# Side-chain replacements in a nanobody against a DUF4440 domain-containing protein

The target, a bacterial DUF4440 domain-containing protein, has the sequence: MSPVAYLLPAALLIACLPAQASTPQTNPPQQCQTLTEAESRALFEQWNASLQTGDAAAVAKLYSDDAVLLPTVSKVPRLTPDERIDYFQHFLADRPSGTLDTLHLTPGCNKMTLAGLYTFDFAANGKQVPARYTFTYRWDGQAWLISHHHSSLLPQS

The starting nanobody (VHH) has the sequence: QVQLQESGGGLVQAGGSLRLSCAASGFISIKDYDGWYRQAPGKEREFVAFITYGGLYIYADSVKGRFTISRDNAKNTVYLQMNSLKPEDTAVYYCARFVMEDGKYYAYWGQGTQVTVSS

The predicted pose of the binder on its target:
Amino acid sequence: MSPVAYLLPAALLIACLPAQASTPQTNPPQQCQTLTEAESRALFEQWNASLQTGDAAAVAKLYSDDAVLLPTVSKVPRLTPDERIDYFQHFLADRPSGTLDTLHLTPGCNKMTLAGLYTFDFAANGKQVPARYTFTYRWDGQAWLISHHHSSLLPQS
Amino acid sequence: QVQLQESGGGLVQAGGSLRLSCAASGFISIKDYDGWYRQAPGKEREFVAFITYGGLYIYADSVKGRFTISRDNAKNTVYLQMNSLKPEDTAVYYCARFVMEDGKYYAYWGQGTQVTVSS
């Protein structure tokens, strides 16, 4: 009996090939963008470097259009790009630079919150101002932008 | 001590390109910021571009999309690629390095290089 003539192997191969065209799992859940600690520190570094530009618009561009800025030395929240530019025009006049003293990270989906203590040094007048901060960064699909920034003076005892 | 030397300035027609270089010597800190400023006649010096140590960029609105800052850490050199140049870009261009000491940034400046864009 010469045919072990199950040509089924060839027929099976033909049936498998067209029906089993790779079906990529093309609908995974959209993955959340995340930040490492090093990347989070780099975002603060970018914000701090923007203070050295002397350009208030350059600082304000690091904030989302709907960002909330609660600044240390103004009683008025800054809720629009123009209001944030106005604040930084005054703040930059004294040539500030910041140093993170502590950093606490709270990650979320497309979000990172940085909180802690930082100290501002003002080159124009030699003042040093210790403060508290919260930065919330959000991924907008293209960049990490500041969505909320709260800064307040460190209490004096 | 940081010393900075700009090169690559010159005369170019509108729409042309130039590449500025800033060679730094002396000690390099990993927390330094590098950037470019410019000063046109009768105007204050204005910010052009920064690159952070973390590799993030900051551009002035007037140059965004036309200028690109980059850094070669092995050569201790910062570059400014300037494309689609306009007569308004005519200025002396200065390289700057901001060095952190005791919570403050101290700026070191090059001597400047002239860029002239003819109409």
């Amino acid at each position: 009996m010469s045919p072990v003539a199950y040509l089924l192997p060839a027929a099976l191969l033909i049936a498998c090939l067209p029906a089993q065209a790779s079906t990529p799992q093309t609908n995974p859940p959209q993955q959340c963008q995340t930040l490492t600690e090093a990347e989070s520190r780099a975002l603060f570094e970018q914000w701090n470097a923007s203070l050295q530009t002397g350009d208030a618009a350059a600082v304000a561009k690091l904030y989302s259009d709907d960002a909330v800025l609660l600044p240390t030395v103004s009683k008025v929240p800054r809720l629009t790009p123009d209001e944030r530019i106005d604040y930084f025009q005054h703040f930059l006049a004294d040539r500030p630079s910041g140093t993170l003293d502590t950093l606490h990270l709270t990650p979320g989906c497309n979000k990172m919150t940085l909180a802690g203590l930082y100290t501002f040094d003002f080159a124009a007048n030699g003042k040093q101002v210790p403060a508290r901060y919260t930065f919330t960064y959000r991924w907008d699909g293209q960049a990490w932008l500041i969505s909320h920034h709260h800064s307040s003076l460190l209490p004096q005892s | 001590q940081v010393q900075l030397q700009e090169s690559g300035g010159g005369l170019v027609q509108a729409g042309g390109s130039l590449r500025l270089s800033c060679a730094a010597s002396g000690f390099i800190s990993i927390k330094d910021y590098d950037g470019w400023y410019r000063q046109a006649p009768g105007k204050e010096r204005e910010f052009v571009a920064f690159i952070t140590y973390g590799g993030l960029y900051i551009y002035a609105d007037s140059v965004k999309g036309r200028f690109t800052i980059s850094r070669d850490n092995a050569k201790n050199t910062v570059y400014l690629q300037m494309n689609s140049l306009k007569p308004e870009d005519t200025a002396v261009y200065y390289c700057a390095r901001f060095v952190m000491e005791d919570g403050k940034y101290y700026a070191y400046w090059g001597q400047g290089t002239q860029v002239t864009v003819s109409s």

The site comprises a helical surface between target residues A42 and L62, together with strand and loop residues at S97–T99 and D121–A123. The binder meets the helices mainly through CDR1, CDR2 and its framework, while CDR3 reaches the strands. Numbering is sequential along each chain and follows no antibody scheme.

All structures and binding changes are computational predictions, unconfirmed by measurement. Each mutant is built on, and compared with, the incumbent, meaning the best design so far.

## 1. L56I + Y57M

With L56I + Y57M, predicted binding weakens sharply. In the incumbent, L56 rests against target A42, L43 and Q46, and the backbone of Y57 hydrogen-bonds to target Q46. Isoleucine branches closer to the backbone and may distort this segment, but the mutant has no reliable pose, and the two effects cannot be separated.

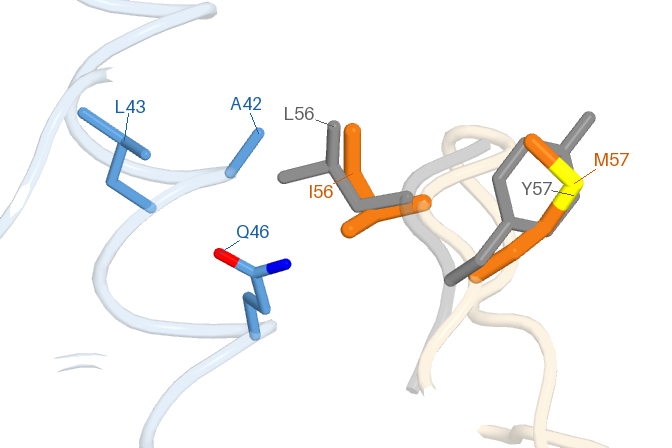
L56I + Y57M overlaid on the incumbent's pose, with old side chains gray, new ones orange, and target A42, L43 and Q46 blue. These views use one predicted model apiece and draw its polar contacts as dashes; the description keeps to bonds found in a majority of the models.

## 2. Y33E + L56M + Y105F

For Y33E + L56M + Y105F, the computed consequence is a loss of binding. Binder Y33 and Y105 both lie against target Q52, and Y33 also covers target A49. Placing a carboxylate over alanine is plausibly costly, although the mutant's contacts remain uncertain.

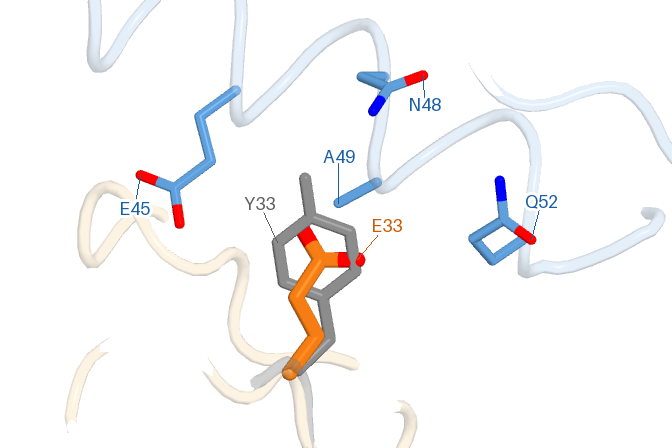
Y33E overlaid on the incumbent's pose, near target E45, N48, A49 and Q52.

## 3. D102I

The D102I mutant has a greatly decreased predicted affinity. Binder D102 makes no lasting target contact and the mutant cannot be placed reliably, so contacts offer no explanation. Isoleucine may suit the bend of CDR3 poorly.

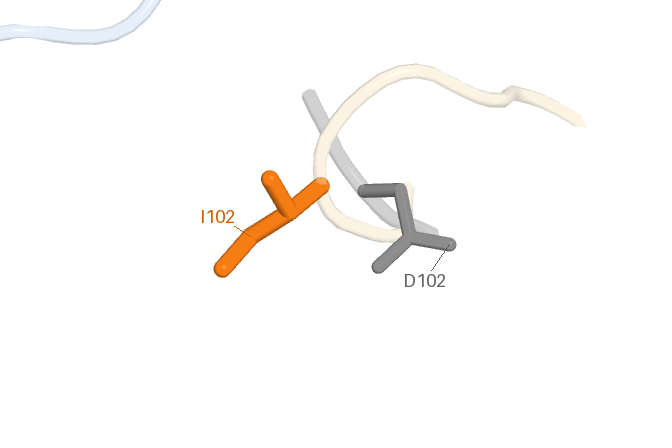
D102I overlaid on the incumbent's pose, with no target residue close enough to draw.

## 4. K104Q

The K104Q mutant is predicted to bind more tightly than the incumbent. The lysine only grazes target S97 and D121, whereas glutamine settles against target A123. A shorter, neutral side chain apparently fits better here, despite the nearby acid. K104Q is carried forward.

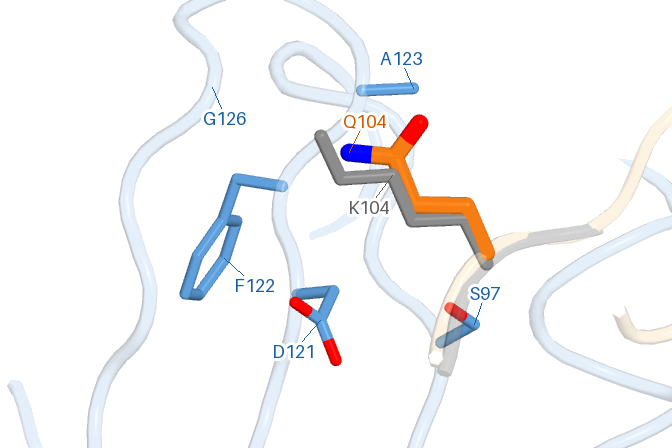
K104Q beside target S97, D121, F122 and A123.

## 5. I30E + M100K

I30E + M100K raises modelled affinity substantially. Binder M100 merely brushes target G98 and T99, but K100 hydrogen-bonds to both, reaching G98 at its backbone. Lysine supplies donors that methionine lacks, which suits this polar stretch of strand. Binder position 30 has no stable contact before or after, so M100K is the likelier contributor, though it is not tested alone. Both replacements enter the incumbent.

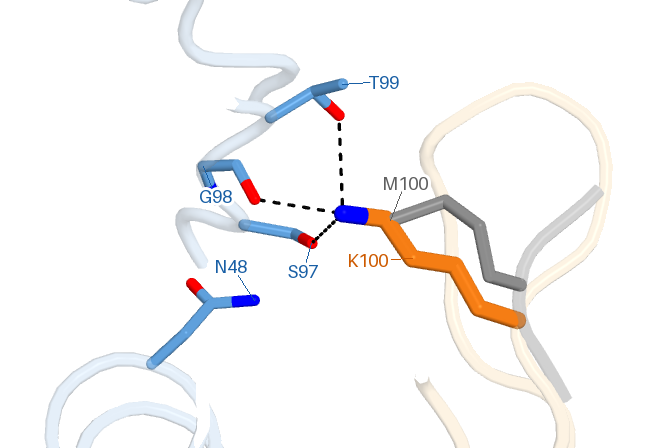
M100K beside target N48, S97, G98 and T99.

## 6. F50W

With F50W, expected binding weakens greatly. Binder F50 sits against A49, Q52 and T53 on the target helix, and the mutant yields no dependable pose. The larger indole probably overfills a space suited to a phenyl ring.

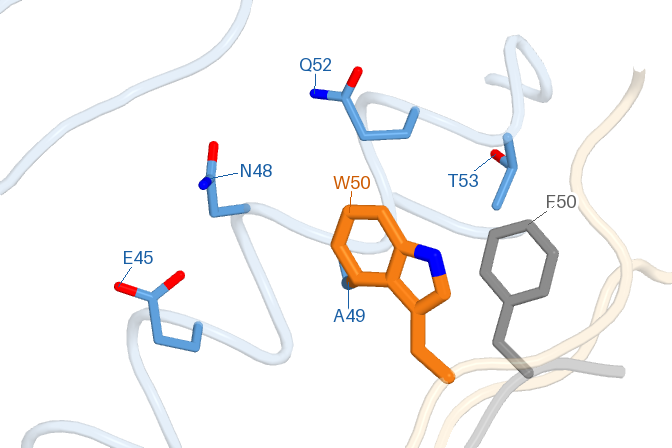
F50W with target A49, Q52 and T53.

## 7. L56K + G103Q

L56K + G103Q brings a predicted loss of binding, and the nanobody adopts a different pose. K56 gives up the leucine's contacts with target A42, L43 and Q46. The backbone hydrogen bond from binder G103 to target S97 also disappears, leaving Q103 to skim target L103 and H104. Either a charge on a largely nonpolar patch or a less flexible CDR3 could drive the shift.

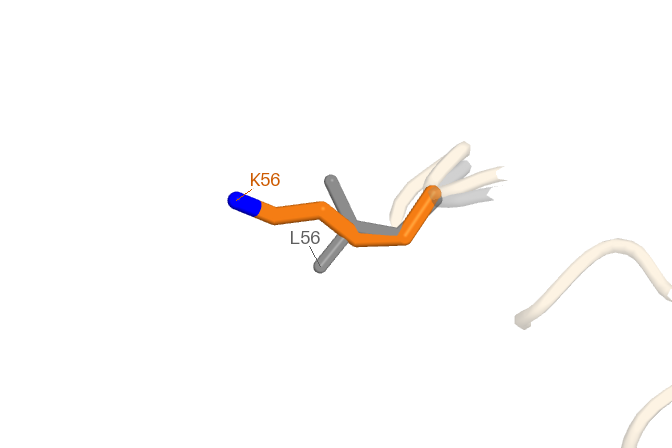
L56K with the old binder overlaid on the new pose and no target residue within drawing range.

## 8. K31R + Y33M + T52Q

For K31R + Y33M + T52Q, computed affinity falls far below the incumbent's. Binder K31 lightly touches target E45 and T99, Y33 covers target A49 and Q52, and T52 abuts target Q46. Losing the ring or lengthening residue 52 may spoil the fit to the helix, but no trustworthy pose is available to distinguish these explanations.

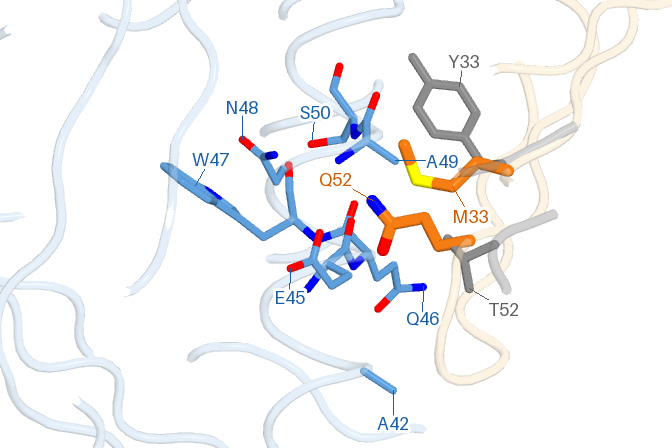
Y33M + T52Q overlaid on the incumbent's pose, near target E45, Q46, A49 and S50.

## 9. Y33F + I58T + D102G

The Y33F + I58T + D102G mutant is modelled to bind more tightly than the incumbent. F33 retains the contacts with target A49 and Q52, suggesting that the hydroxyl is dispensable. Binder residue 58 leaves target Q46, A49 and S50 for A58, while binder F50 picks up target Q46 and S50, perhaps because the smaller threonine makes room. G102 has no persistent contact but may ease the CDR3 turn. All three are retained, their individual contributions unresolved.

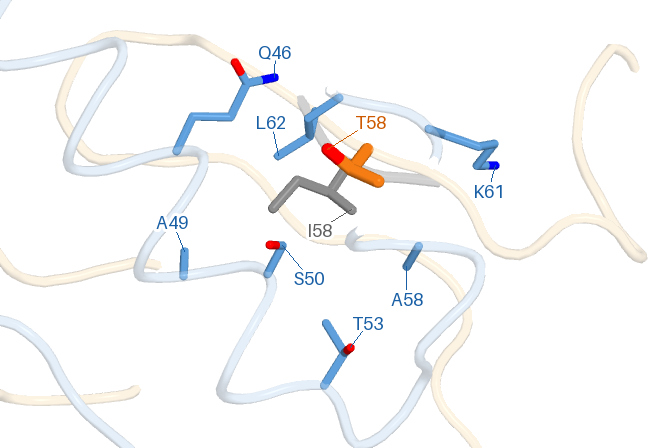
I58T among target Q46, A49, S50 and A58.

## 10. F50W + F98R + Q104K

F50W + F98R + Q104K lowers predicted affinity steeply and leaves the pose undetermined. In the incumbent, F50 spans target Q46, A49, S50 and T53, F98 meets target Q52, and Q104 meets target A123. Tryptophan at 50 and lysine at 104 are each disfavored in earlier comparisons, so the result says little about F98R.

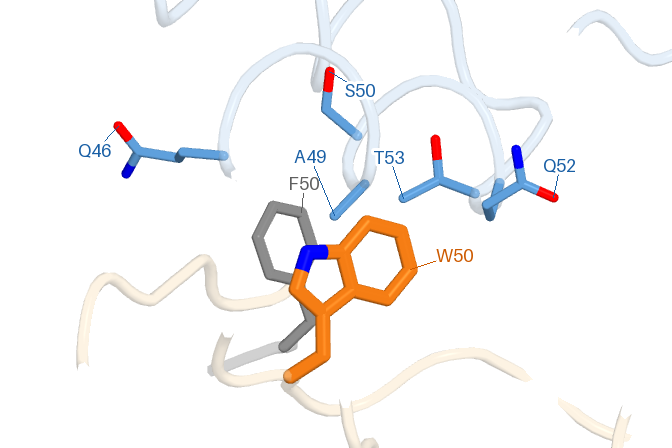
F50W with target Q46, A49, S50, Q52 and T53.

## 11. F50S + L56M

With F50S + L56M, modelled binding weakens severely. Binder M56 preserves the contacts with target A42, L43 and Q46, but serine at 50 maintains none of the phenylalanine's. The missing ring is therefore the probable cause: serine seems too small where tryptophan seems too large.

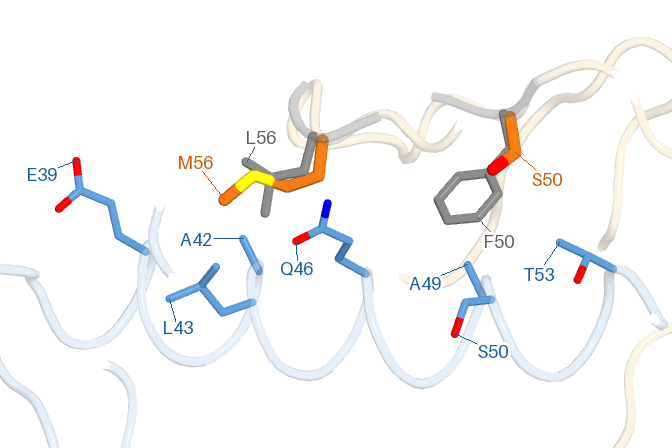
F50S + L56M along target A42, L43, Q46, A49, S50 and T53.

## 12. T58R

The expected consequence of T58R is a loss of binding. The arginine trades contact with target A58 for target L62, and binder Y37 gains a hydrogen bond to the backbone of target Q52. These contacts may fail to offset the added bulk and the positive charge near target K61.

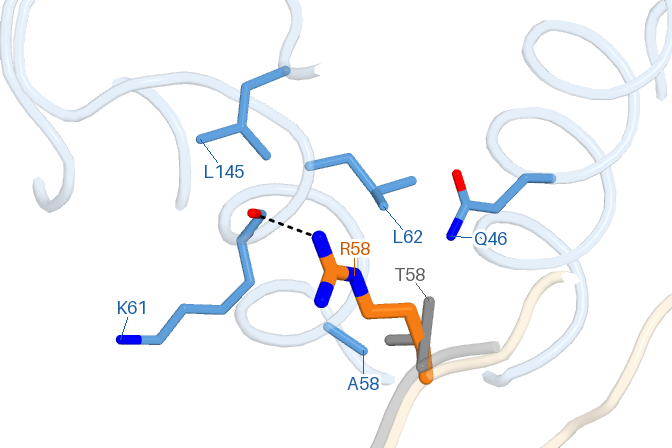
T58R near target A58, K61 and L62.

## 13. T52A + G103P

T52A + G103P gives a much lower predicted affinity than the incumbent, with no credible pose. Alanine shortens the side chain that meets target Q46. Proline restricts the backbone and removes its amide hydrogen where binder G103 bonds to target S97. Either could account for the decline.

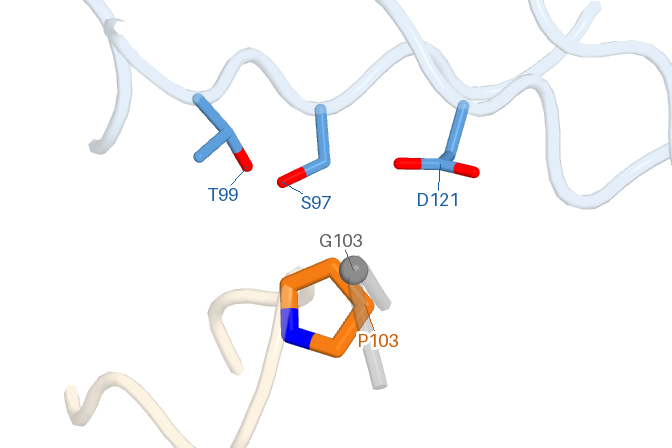
G103P beside target S97, T99 and D121.

## 14. T52S

The T52S mutant is predicted to bind far less tightly than the incumbent. Binder T52 lies against target Q46, and serine keeps its hydroxyl while dropping its methyl group. Although the new contacts are uncertain, that methyl presumably fills space at the helix or steadies CDR2.

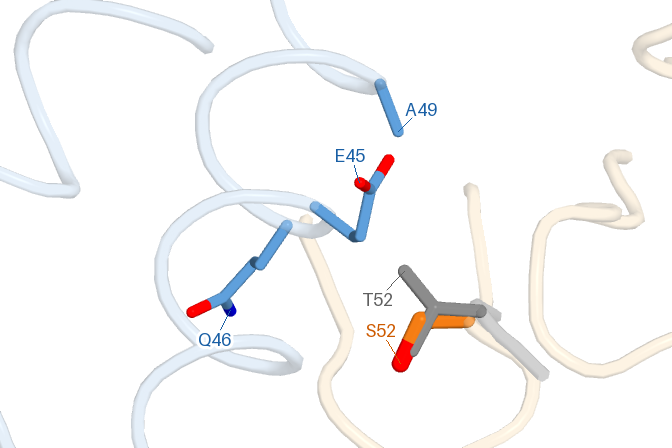
T52S overlaid on the incumbent's pose, near target E45, Q46 and A49.

## 15. F33I

F33I lowers computed affinity drastically. Binder F33 presents an aromatic ring to target A49 and Q52, as tyrosine does in the starting design. The mutant lacks a well-defined pose, but the shorter, branched isoleucine probably cannot cover the same surface.

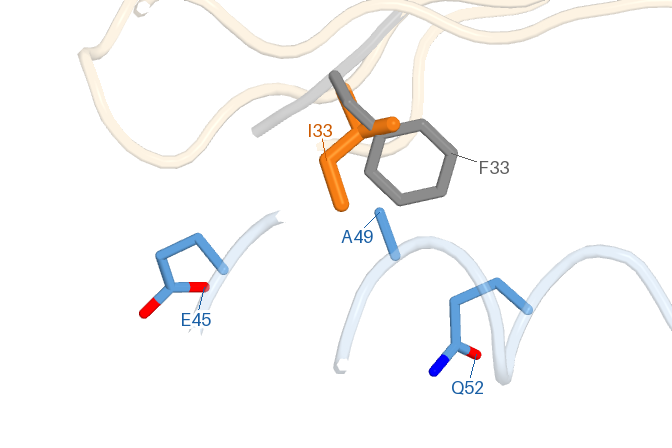
F33I overlaid on the incumbent's pose, near target E45, A49 and Q52.

## 16. Y59K + F98Y + K100S

With Y59K + F98Y + K100S, predicted binding weakens greatly. Binder Y98 still meets target Q52, but S100 loses the hydrogen bonds to target G98 and T99, presumably for lack of reach. Binder residue 59, previously without a stable contact, now grazes target K61 with a like charge. Both the lost bonds and repulsion may contribute.

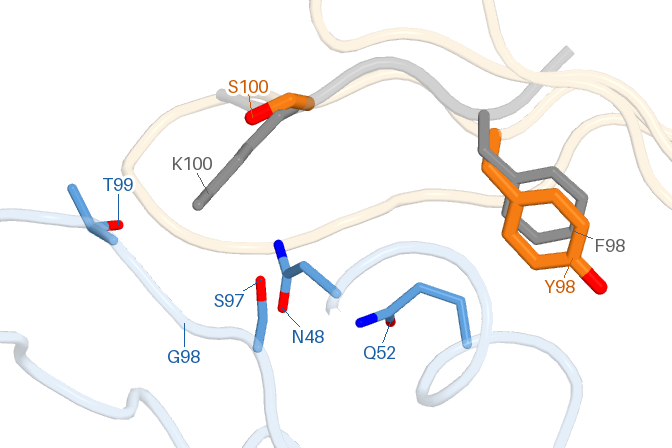
F98Y + K100S with target Q52, S97, G98 and T99.

## 17. F33W + Y57M + K100T

F33W + Y57M + K100T produces a large modelled loss of binding, and the mutant cannot be positioned with confidence. Tryptophan may crowd target A49 and Q52, and threonine is probably too short to reach target G98 and T99. Binder Y57 bonds to target Q46 through its backbone, so the effect of methionine is harder to infer.

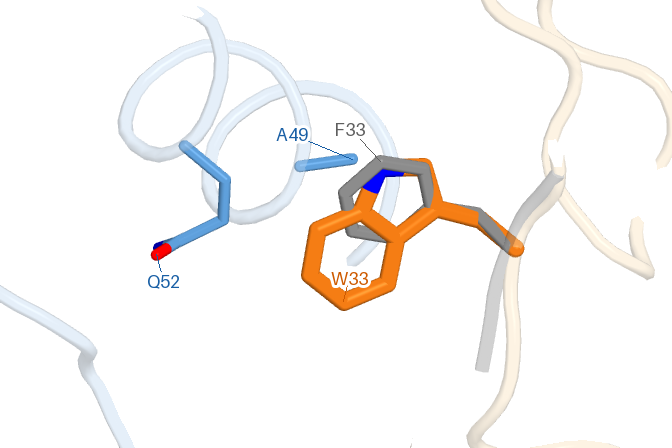
F33W overlaid on the incumbent's pose, near target A49 and Q52.

## The resulting design and the target's preferences

The best design is mutant 9, which carries I30E + Y33F + I58T + M100K + D102G + K104Q and is predicted to bind far more tightly than the start.

Its sequence is: QVQLQESGGGLVQAGGSLRLSCAASGFISEKDFDGWYRQAPGKEREFVAFITYGGLYTYADSVKGRFTISRDNAKNTVYLQMNSLKPEDTAVYYCARFVKEGGQYYAYWGQGTQVTVSS

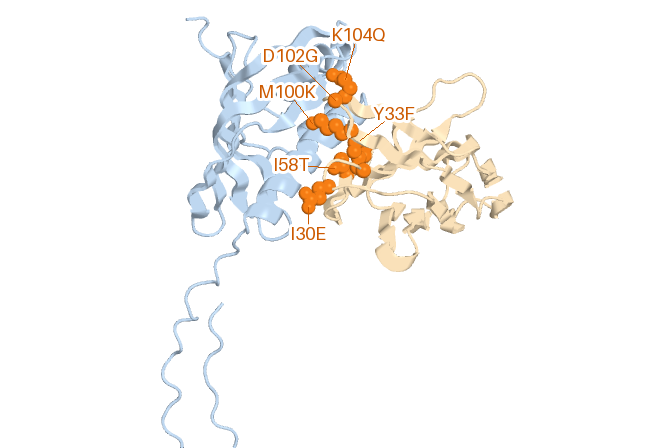
The final complex, with the target pale blue, the binder pale orange and side chains that differ from the start as orange spheres.

Along the target helix from A42 to T53, the predictions favor closely sized, mostly nonpolar binder side chains: a six-membered aromatic ring at 33, phenylalanine at 50 and threonine at 52. Leucine at 56 and a compact threonine at 58 flank this core, although the evidence for them comes mainly from combined replacements. Binder F47 covers target T53, D55 and A58, binder F98 and Y105 meet target Q52, and binder D61 forms a salt bridge with target K61.

At the strands, the predictions favor a polar, pliable CDR3. Lysine at 100 reaches target G98 and T99, glycine at 103 offers its backbone to target S97, and glutamine at 104 lies against target A123.

They argue against enlarging or shrinking residue 50, removing the ring at 33, trimming even a methyl from 52, and placing arginine at 58 or isoleucine at 102. With less certainty, they also disfavor a charge at 56, a short side chain at 100 and the loss of glycine at 103.